# Design review: a minibinder against a bacterial plasmid stabilization protein

The starting design was a helical minibinder of 91 residues, modelled against a bacterial plasmid stabilization protein.

Target sequence: MKYNIELAQEAAADVDELFYADKKLLARILKKIESLADNPREGKALTGNHKGEFSLRVGAYRIVYELNTSGHIIFILTIKHRKHVY

Starting binder sequence: MVESLLAALRERRGRIAPDDESPHARELWGSYSEAIAFVERHPEEVERELERYRAAGGSPEAGRRFHEILAAIAGDPAFRFPARLILMAFQ

Folding the sequences together gives this model.
Amino acid sequence: MKYNIELAQEAAADVDELFYADKKLLARILKKIESLADNPREGKALTGNHKGEFSLRVGAYRIVYELNTSGHIIFILTIKHRKHVY
Amino acid sequence: MVESLLAALRERRGRIAPDDESPHARELWGSYSEAIAFVERHPEEVERELERYRAAGGSPEAGRRFHEILAAIAGDPAFRFPARLILMAFQ
């Protein structure tokens, strides 16, 4: 089952920042995000205050996302260096 | 064509359930609505800027200029995000 990818405003800003900081890493991250469309539960399910969210690692960065199963949407919430993540 | 762009934006907005109370879903729904209203109000400007984007090869730099120009027309820097949605729906 294929999901559609949507970036939340913060994630879109994170992408813009990464474009200037490290284009090669951004390309790897975007490719990994595309793979989520075919395997939306690939990330690690988070607990506690972040229940319902998932975390997926690419290098030193973490992609945090949530699923909207009724709409088949993956909401990419943030893309941040692991030092700055929950 | 503005009509096909509006149809794509409405289809993308429609994927979000109207009763979905998620703050992210509500924010995205609103951003699609802002994008649709802008295209309806500024159809010739949107069409012109999409043509410029494509003529520049669809590069990331051209995409950022598209976002910035539409935000300037809107008079609101925050419109860069709805402008991104317009560009994504165009592709």

The binder lay across both strands and helix on the target. On the strands, binder Arg15 in helix 1 hydrogen-bonded to target Asn4, while the loop residues Asp20 and Ser22 bonded to target Asn68 and Glu66. From binder helix 2, His24 rested on target Leu77, Leu28 covered target Glu6 and Phe75, and Tyr32 hydrogen-bonded to that same glutamate.

On the helical side, binder helix 5 set Phe81 against target Ala8, Gln9 and Ala12, and Arg84 formed a salt bridge with target Asp16. Binder helix 4 brought Pro60 and Arg64 to target Phe19 and Tyr20.

Every structure and effect on binding reported here came from computation, not experiment. All mutations were in the binder, and each design was built on and compared with the current lead, initially the starting design.

## 1. Glu61→Phe and Phe81→Trp

Glu61→Phe with Phe81→Trp was a predicted regression from the starting design. Binder Glu61 had only grazed target Phe19 and Lys23, whereas Phe81 had sat firmly against the target helix. Both replacements added bulk, but the variant could not be placed reliably, so the cause remained open.

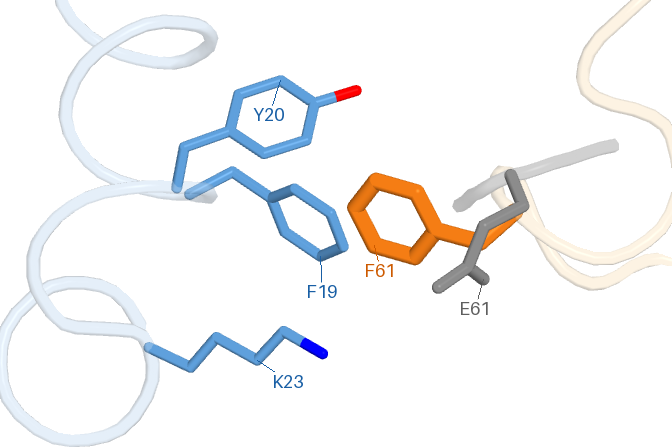
Glu61→Phe overlaid on the earlier pose, with the old side chain gray, the new one orange, and target Phe19, Tyr20 and Lys23 blue. Dashes in these pictures mark polar contacts in a single prediction; some don't hold up in repeat predictions, and the text doesn't count them.

## 2. Glu61→Asp, Arg64→Trp and Phe81→Trp

Given Glu61→Asp, Arg64→Trp and Phe81→Trp, the variant was expected to fall short of the starting design in binding. No dependable pose emerged. Binder Arg64 had hydrogen-bonded to target Tyr20, so replacing it may have been costly. Trp81 also recurred from design 1, hinting that its double ring was too large for the site.

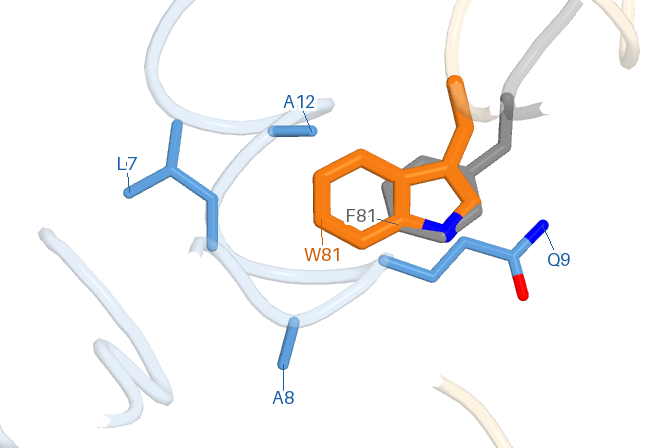
Phe81→Trp beside target Leu7, Ala8, Gln9 and Ala12.

## 3. Phe81→Tyr and Arg84→Phe

Following Phe81→Tyr and Arg84→Phe, the complex was predicted to be more stable. Binder Tyr81 kept the old ring's packing and added a hydrogen bond to the backbone of target Leu7. Phe84 gave up the salt bridge to target Asp16 but lay against target Leu7 as well as Ala12, a nonpolar patch suited to a phenyl ring. Either mutation could have driven the gain, and both were carried forward in the new lead.

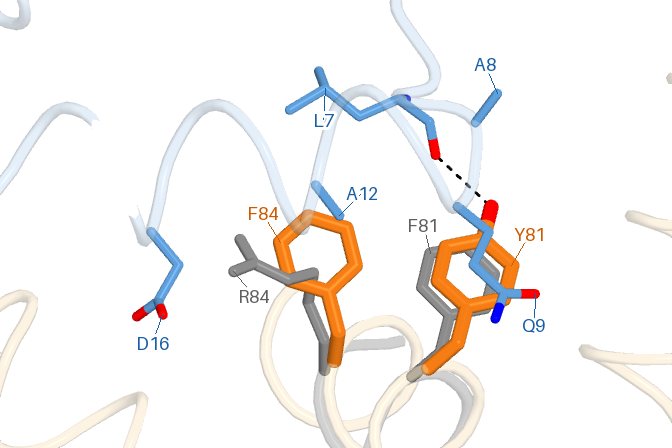
Phe81→Tyr and Arg84→Phe with target Leu7, Ala8, Gln9, Ala12 and Asp16.

## 4. Arg12→Lys, Leu28→Asn and Glu61→Ile

The modelled interaction of the Arg12→Lys, Leu28→Asn and Glu61→Ile variant gained strength over the current lead. Binder Asn28 stayed against target Phe75 and hydrogen-bonded to target Glu6 and the Leu7 backbone. Ile61 settled against target Tyr20, which the glutamate had only brushed, while Lys12, like the arginine, hardly reached target Glu6. The contributions could not be separated, and all three mutations entered the lead.

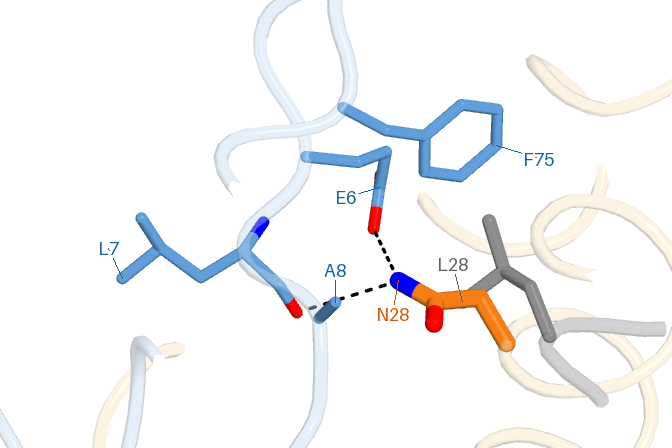
Leu28→Asn among target Glu6, Leu7, Ala8 and Phe75.

## 5. Lys12→Asn, Arg15→Lys and Ile16→Leu

Lys12→Asn, Arg15→Lys and Ile16→Leu amounted to a large computed regression from the current lead. Binder Arg15 had leaned on target Asn4, which the lysine scarcely met. Leu16 contacted target Glu6 and Phe75 in place of Ile73, and position 12 remained marginal. A looser hold around target Asn4 and Ile73 was a plausible cause.

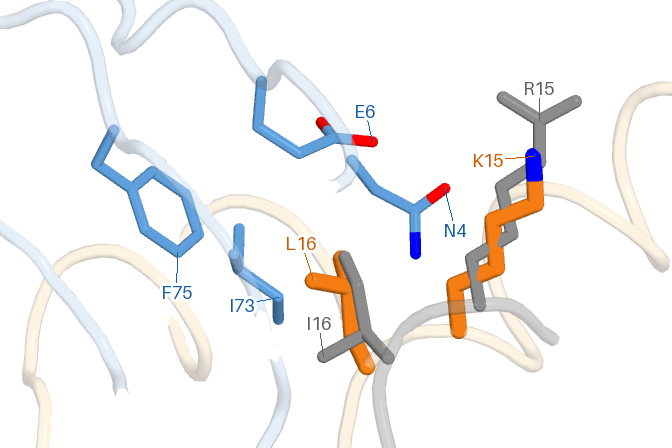
Ile16→Leu and Arg15→Lys near target Asn4, Glu6, Ile73 and Phe75.

## 6. His24→Arg and His67→Gly

Given His24→Arg and His67→Gly, binding was expected to fall far below that of the current lead. Binder Arg24 retained the histidine's contact with target Phe75 and Leu77, but Gly67 lost a hydrogen bond to target Asp16. The binder shifted, and its Asn28 let go of the target Leu7 backbone. Glycine may also have loosened helix 4.

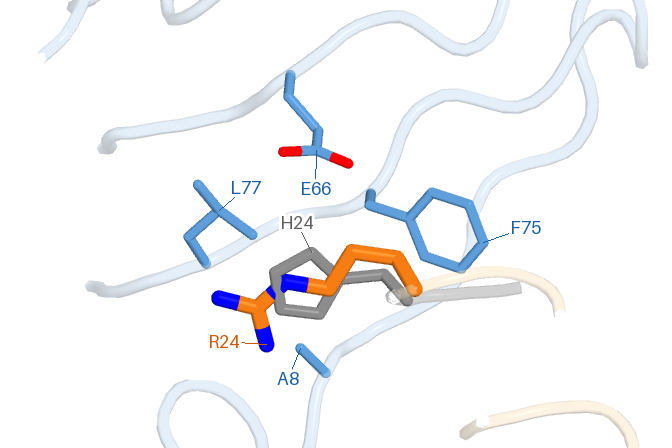
His24→Arg with target Ala8, Glu66, Phe75 and Leu77.

## 7. Asn28→Gly and Tyr81→Gln

Following Asn28→Gly and Tyr81→Gln, the complex was computed to be much less stable. Both original residues had hydrogen-bonded to the target Leu7 backbone and packed against the surface nearby. The variant's placement was uncertain, but removing one side chain and the other's ring probably weakened the centre of the interface.

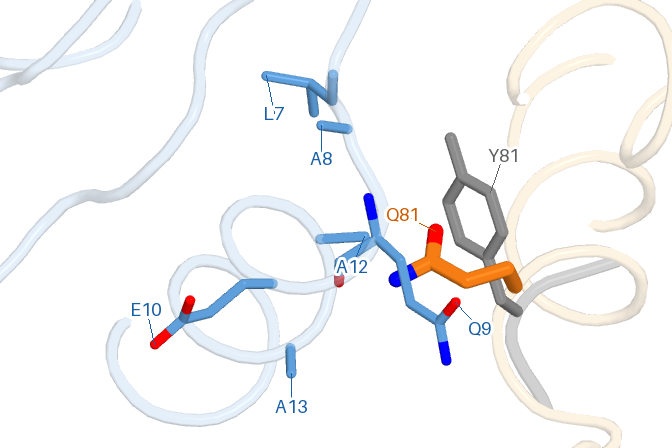
Tyr81→Gln overlaid on the earlier pose, near target Leu7, Ala8, Gln9 and Ala12.

## 8. Asn28→Leu and Tyr32→Leu

The predicted interaction of the Asn28→Leu and Tyr32→Leu variant lost strength against the current lead. Binder Leu28 covered target Glu6 and Phe75 without the asparagine's hydrogen bonds, and Leu32 made no lasting contact where tyrosine had bonded to target Glu6. New salt bridges to that glutamate from binder Lys12 and Arg15 evidently did not compensate.

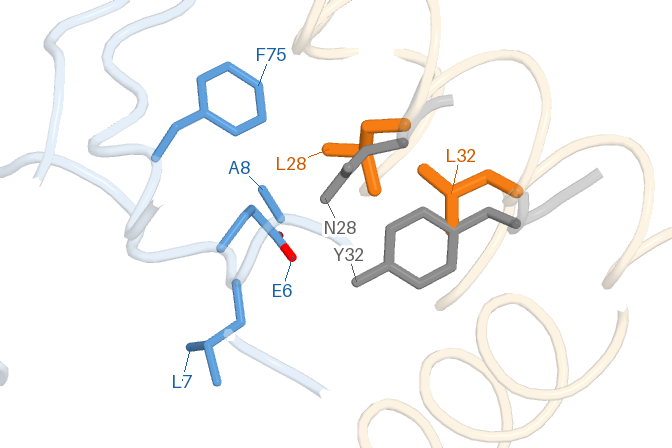
Asn28→Leu and Tyr32→Leu beside target Glu6, Leu7, Ala8 and Phe75.

## 9. Glu27→Asp and Tyr81→Ala

Glu27→Asp with Tyr81→Ala was a step back from the current lead in predicted binding. Either acid at binder position 27 only skimmed target Gln9. Ala81, however, lost the tyrosine's packing and its bond to the target Leu7 backbone, and the binder moved on the surface. The missing tyrosine was the likelier cause.

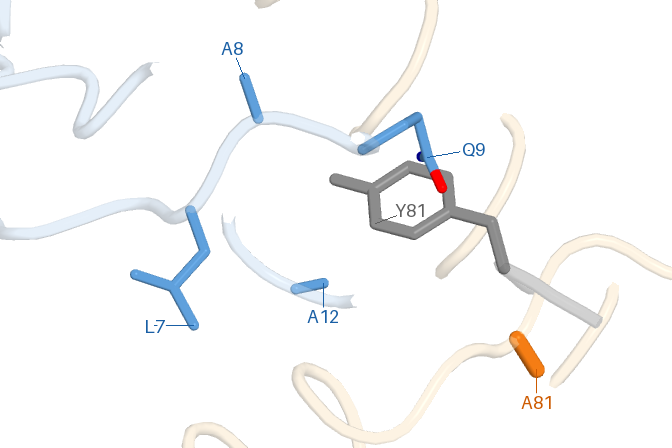
Tyr81→Ala facing target Leu7, Ala8, Gln9 and Ala12.

## 10. His24→Phe and Tyr81→Asn

Given His24→Phe and Tyr81→Asn, the variant was expected to bind far more weakly than the current lead. Its contacts could not be assigned with confidence. Asparagine was probably too short to reproduce the tyrosine's packing and backbone bond, although replacing binder His24 over target Phe75 and Leu77 may also have mattered.

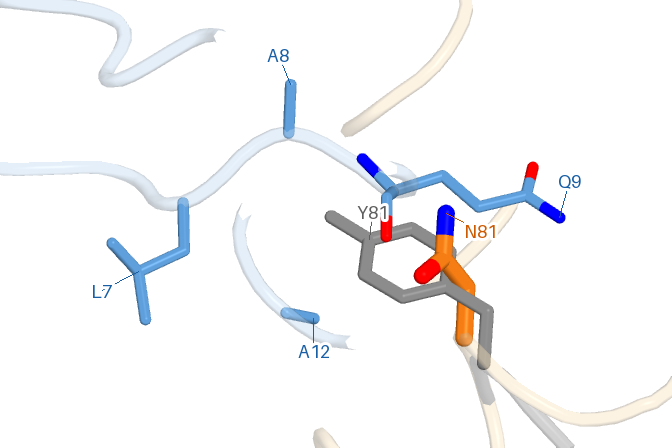
Tyr81→Asn overlaid on the earlier pose, with target Leu7, Ala8, Gln9 and Ala12.

## 11. Tyr81→Leu and Phe84→Met

Following Tyr81→Leu and Phe84→Met, the modelled complex was far less stable. In the lead, these helix 5 rings had together covered target Leu7, Ala8, Gln9, Ala12 and Val15. The variant had no trustworthy pose, but since both replacements were nonpolar, hydrophobic character alone appeared insufficient at this pair of positions.

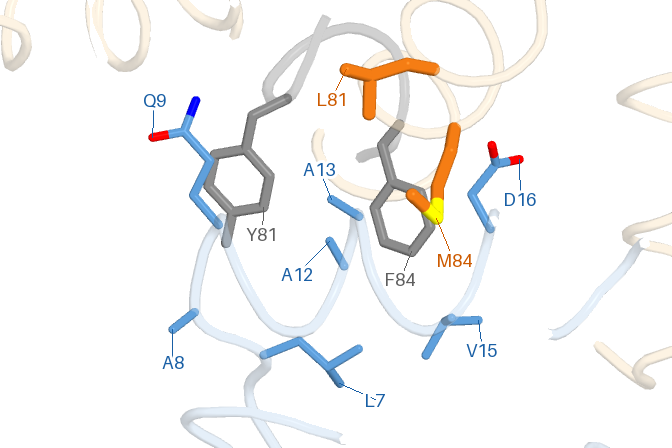
Phe84→Met and Tyr81→Leu near target Leu7, Gln9, Ala12 and Val15.

## 12. Arg15→Met and His24→Tyr

The interaction made by the Arg15→Met and His24→Tyr variant was predicted to lose considerable strength against the current lead. Binder Arg15 had met target Asn4, and His24 had rested on target Phe75 and Leu77. The lost charge or the larger ring could have been responsible, but no reliable arrangement was available to distinguish them.

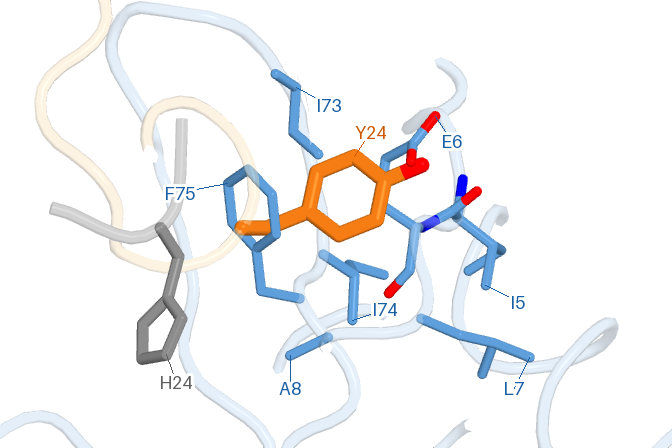
His24→Tyr overlaid on the earlier pose, near target Glu6, Leu7, Ile73 and Phe75.

## 13. Asp20→Thr and Tyr32→Lys

Asp20→Thr with Tyr32→Lys marked a steep predicted decline from the current lead. The original residues had hydrogen-bonded to target Asn68 and Glu6, respectively. Lysine can pair with glutamate but lacks tyrosine's flat packing surface, which may have counted here. The variant's position was too uncertain to tell.

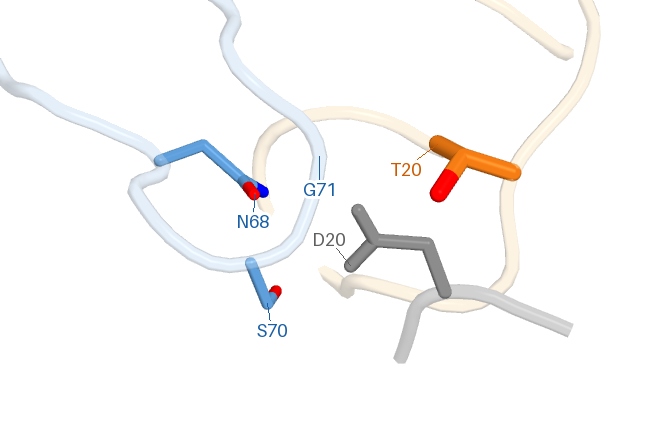
Asp20→Thr overlaid on the earlier pose, beside target Asn68, Ser70 and Gly71.

## 14. His24→Lys and Phe84→His

Given His24→Lys and Phe84→His, the variant was expected to trail the current lead in binding by a wide margin. No convincing pose was found. Both positions had faced nonpolar surfaces, His24 at target Phe75 and Leu77 and Phe84 at target Leu7, Ala12 and Val15, so the added charge and polarity were probably a poor match.

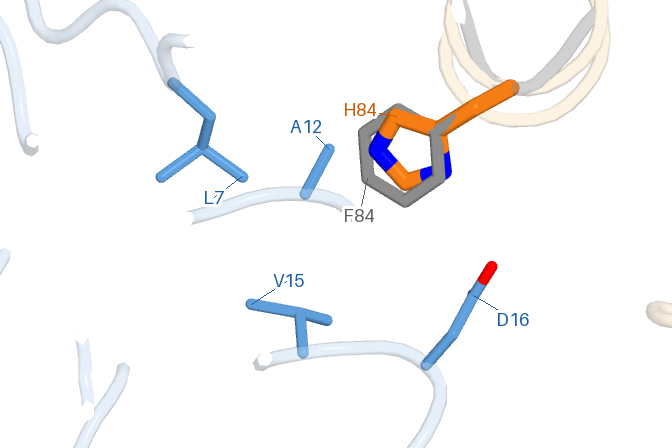
Phe84→His overlaid on the earlier pose, with target Leu7, Ala12, Val15 and Asp16.

## 15. Asp20→Leu and Phe84→Trp

Following Asp20→Leu and Phe84→Trp, the complex was predicted to be less stable. Binder Leu20 could not keep the hydrogen bond to target Asn68, and nearby Ser22 lost its bond to the same residue. Trp84 still met target Leu7 and Ala12 but no longer Val15, so its larger ring brought no apparent advantage.

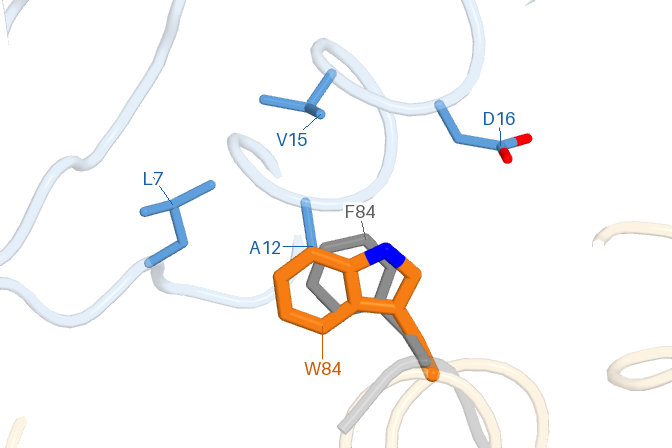
Phe84→Trp beside target Leu7, Ala12, Val15 and Asp16.

## 16. Asp20→Gln and Pro60→Tyr

The computed interaction of the Asp20→Gln and Pro60→Tyr variant was much weaker than that of the current lead. Binder Tyr60 kept the proline's contact with target Phe19 and Tyr20 and added hydrogen bonds to target Asp16. Across the interface, however, binder Gln20 and Ser22 no longer bonded to target Asn68, His24 left target Phe75, and Asn28 released the target Leu7 backbone. Those losses along the strands may have outweighed the local gain.

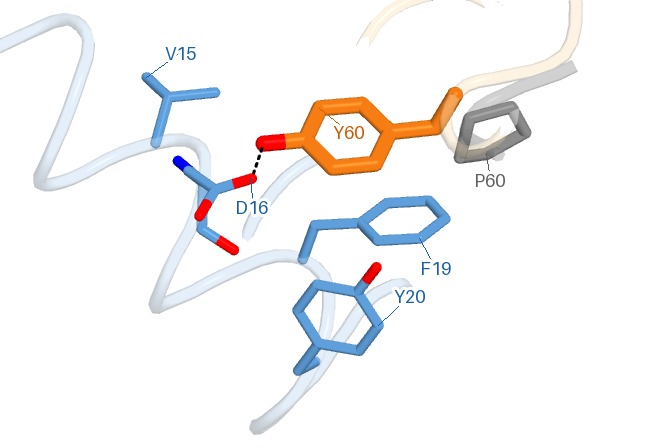
Pro60→Tyr, with the old binder overlaid on the new pose, near target Val15, Asp16, Phe19 and Tyr20.

## 17. Ala25→Leu, His67→Phe and Phe84→His

Ala25→Leu, His67→Phe and Phe84→His gave a predicted regression from the current lead. Binder Leu25 reached target Asn68 in addition to Phe75. Phe67 lost the hydrogen bond to target Asp16, His84 retained only target Ala12, and binder Asn28 lost its hydrogen bonds. Thinner coverage of the target helix may have contributed.

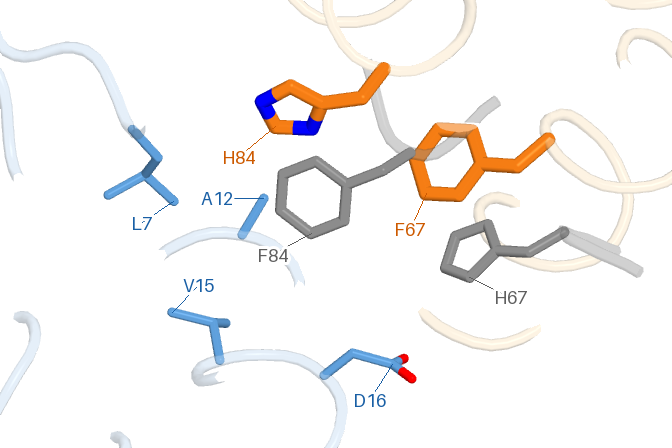
Phe84→His and His67→Phe with target Leu7, Ala12, Val15 and Asp16.

## 18. Ala25→Leu and Asn28→Leu

Given Ala25→Leu and Asn28→Leu, the variant was expected to surpass the current lead in binding. Binder Leu25 again spanned target Asn68 and Phe75, while Leu28 covered target Glu6 and Phe75 at the cost of the asparagine's hydrogen bonds. The binder shifted, bringing its Arg15 against target Ile73 and into a hydrogen bond with the target Gly71 backbone.

Fuller burial of target Phe75 may explain the gain, and both mutations were kept. Each had appeared in a lower-ranked design, 8 or 17, suggesting that the accompanying mutations caused those losses or that the leucines worked best together.

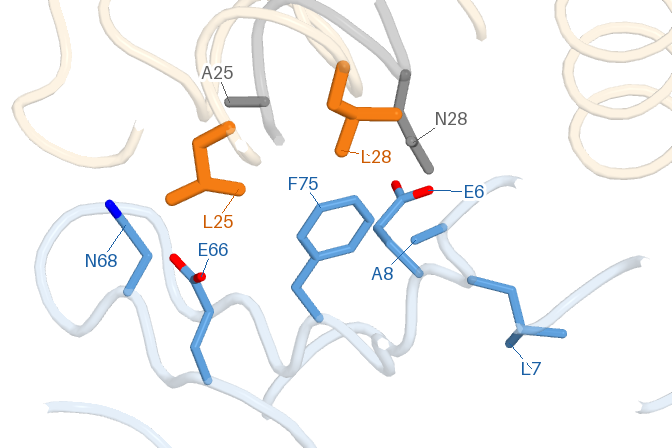
Asn28→Leu and Ala25→Leu among target Glu6, Leu7, Glu66, Asn68 and Phe75.

## The final design

Design 18 ranked highest, with predicted binding far better than at the start and a confidently modelled interface.

Final binder sequence: MVESLLAALREKRGRIAPDDESPHLRELWGSYSEAIAFVERHPEEVERELERYRAAGGSPIAGRRFHEILAAIAGDPAFRYPAFLILMAFQ

It carried Arg12→Lys, Ala25→Leu, Glu61→Ile, Phe81→Tyr and Arg84→Phe, with position 28 back at its starting leucine.

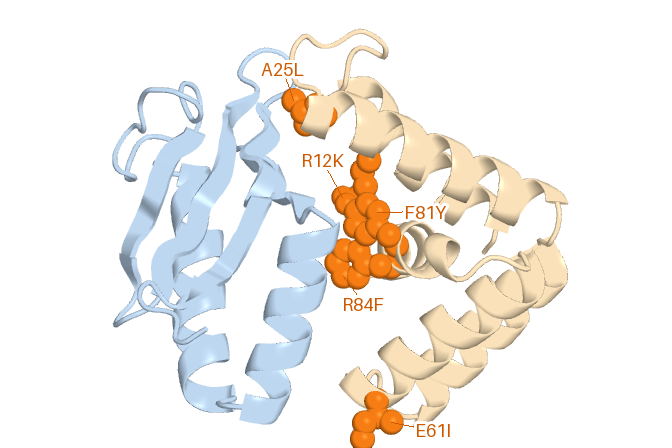
The final complex, with the target pale blue, the binder pale orange, and side chains that differ from the start as orange spheres.

## What this target wants from a binder

Every design changed several residues, so preferences at single positions remained inferences. On binder helix 5, the predictions favored Tyr81, which combined ring packing at target Ala8 and Gln9 with a bond to the Leu7 backbone, and Phe84, a nonpolar ring over target Leu7 and Ala12. On helix 2, they favored leucines at 25 and 28 around target Phe75, His24 over target Phe75 and Leu77, and Tyr32 bonded to target Glu6. Asparagine at 28 was also workable.

Around this core, the favored design kept binder Arg15 and Ile16 at target Ile73, the short polar Asp20 and Ser22 at target Asn68 and Glu66, and Pro60 at target Phe19. Binder Lys12 and Arg64 supplied positive charges for target Glu6 and Asp16.

The predictions disfavored designs carrying tryptophan or a nonaromatic residue at 81, histidine, methionine or tryptophan at 84, or glycine at helical positions 28 or 67. Every tested replacement of binder Arg15, Asp20, His24, Tyr32 or His67 also came in a design that ranked lower. Overall, they favored holding the target's strands and helix together, and avoiding extra contacts on one at the expense of the other.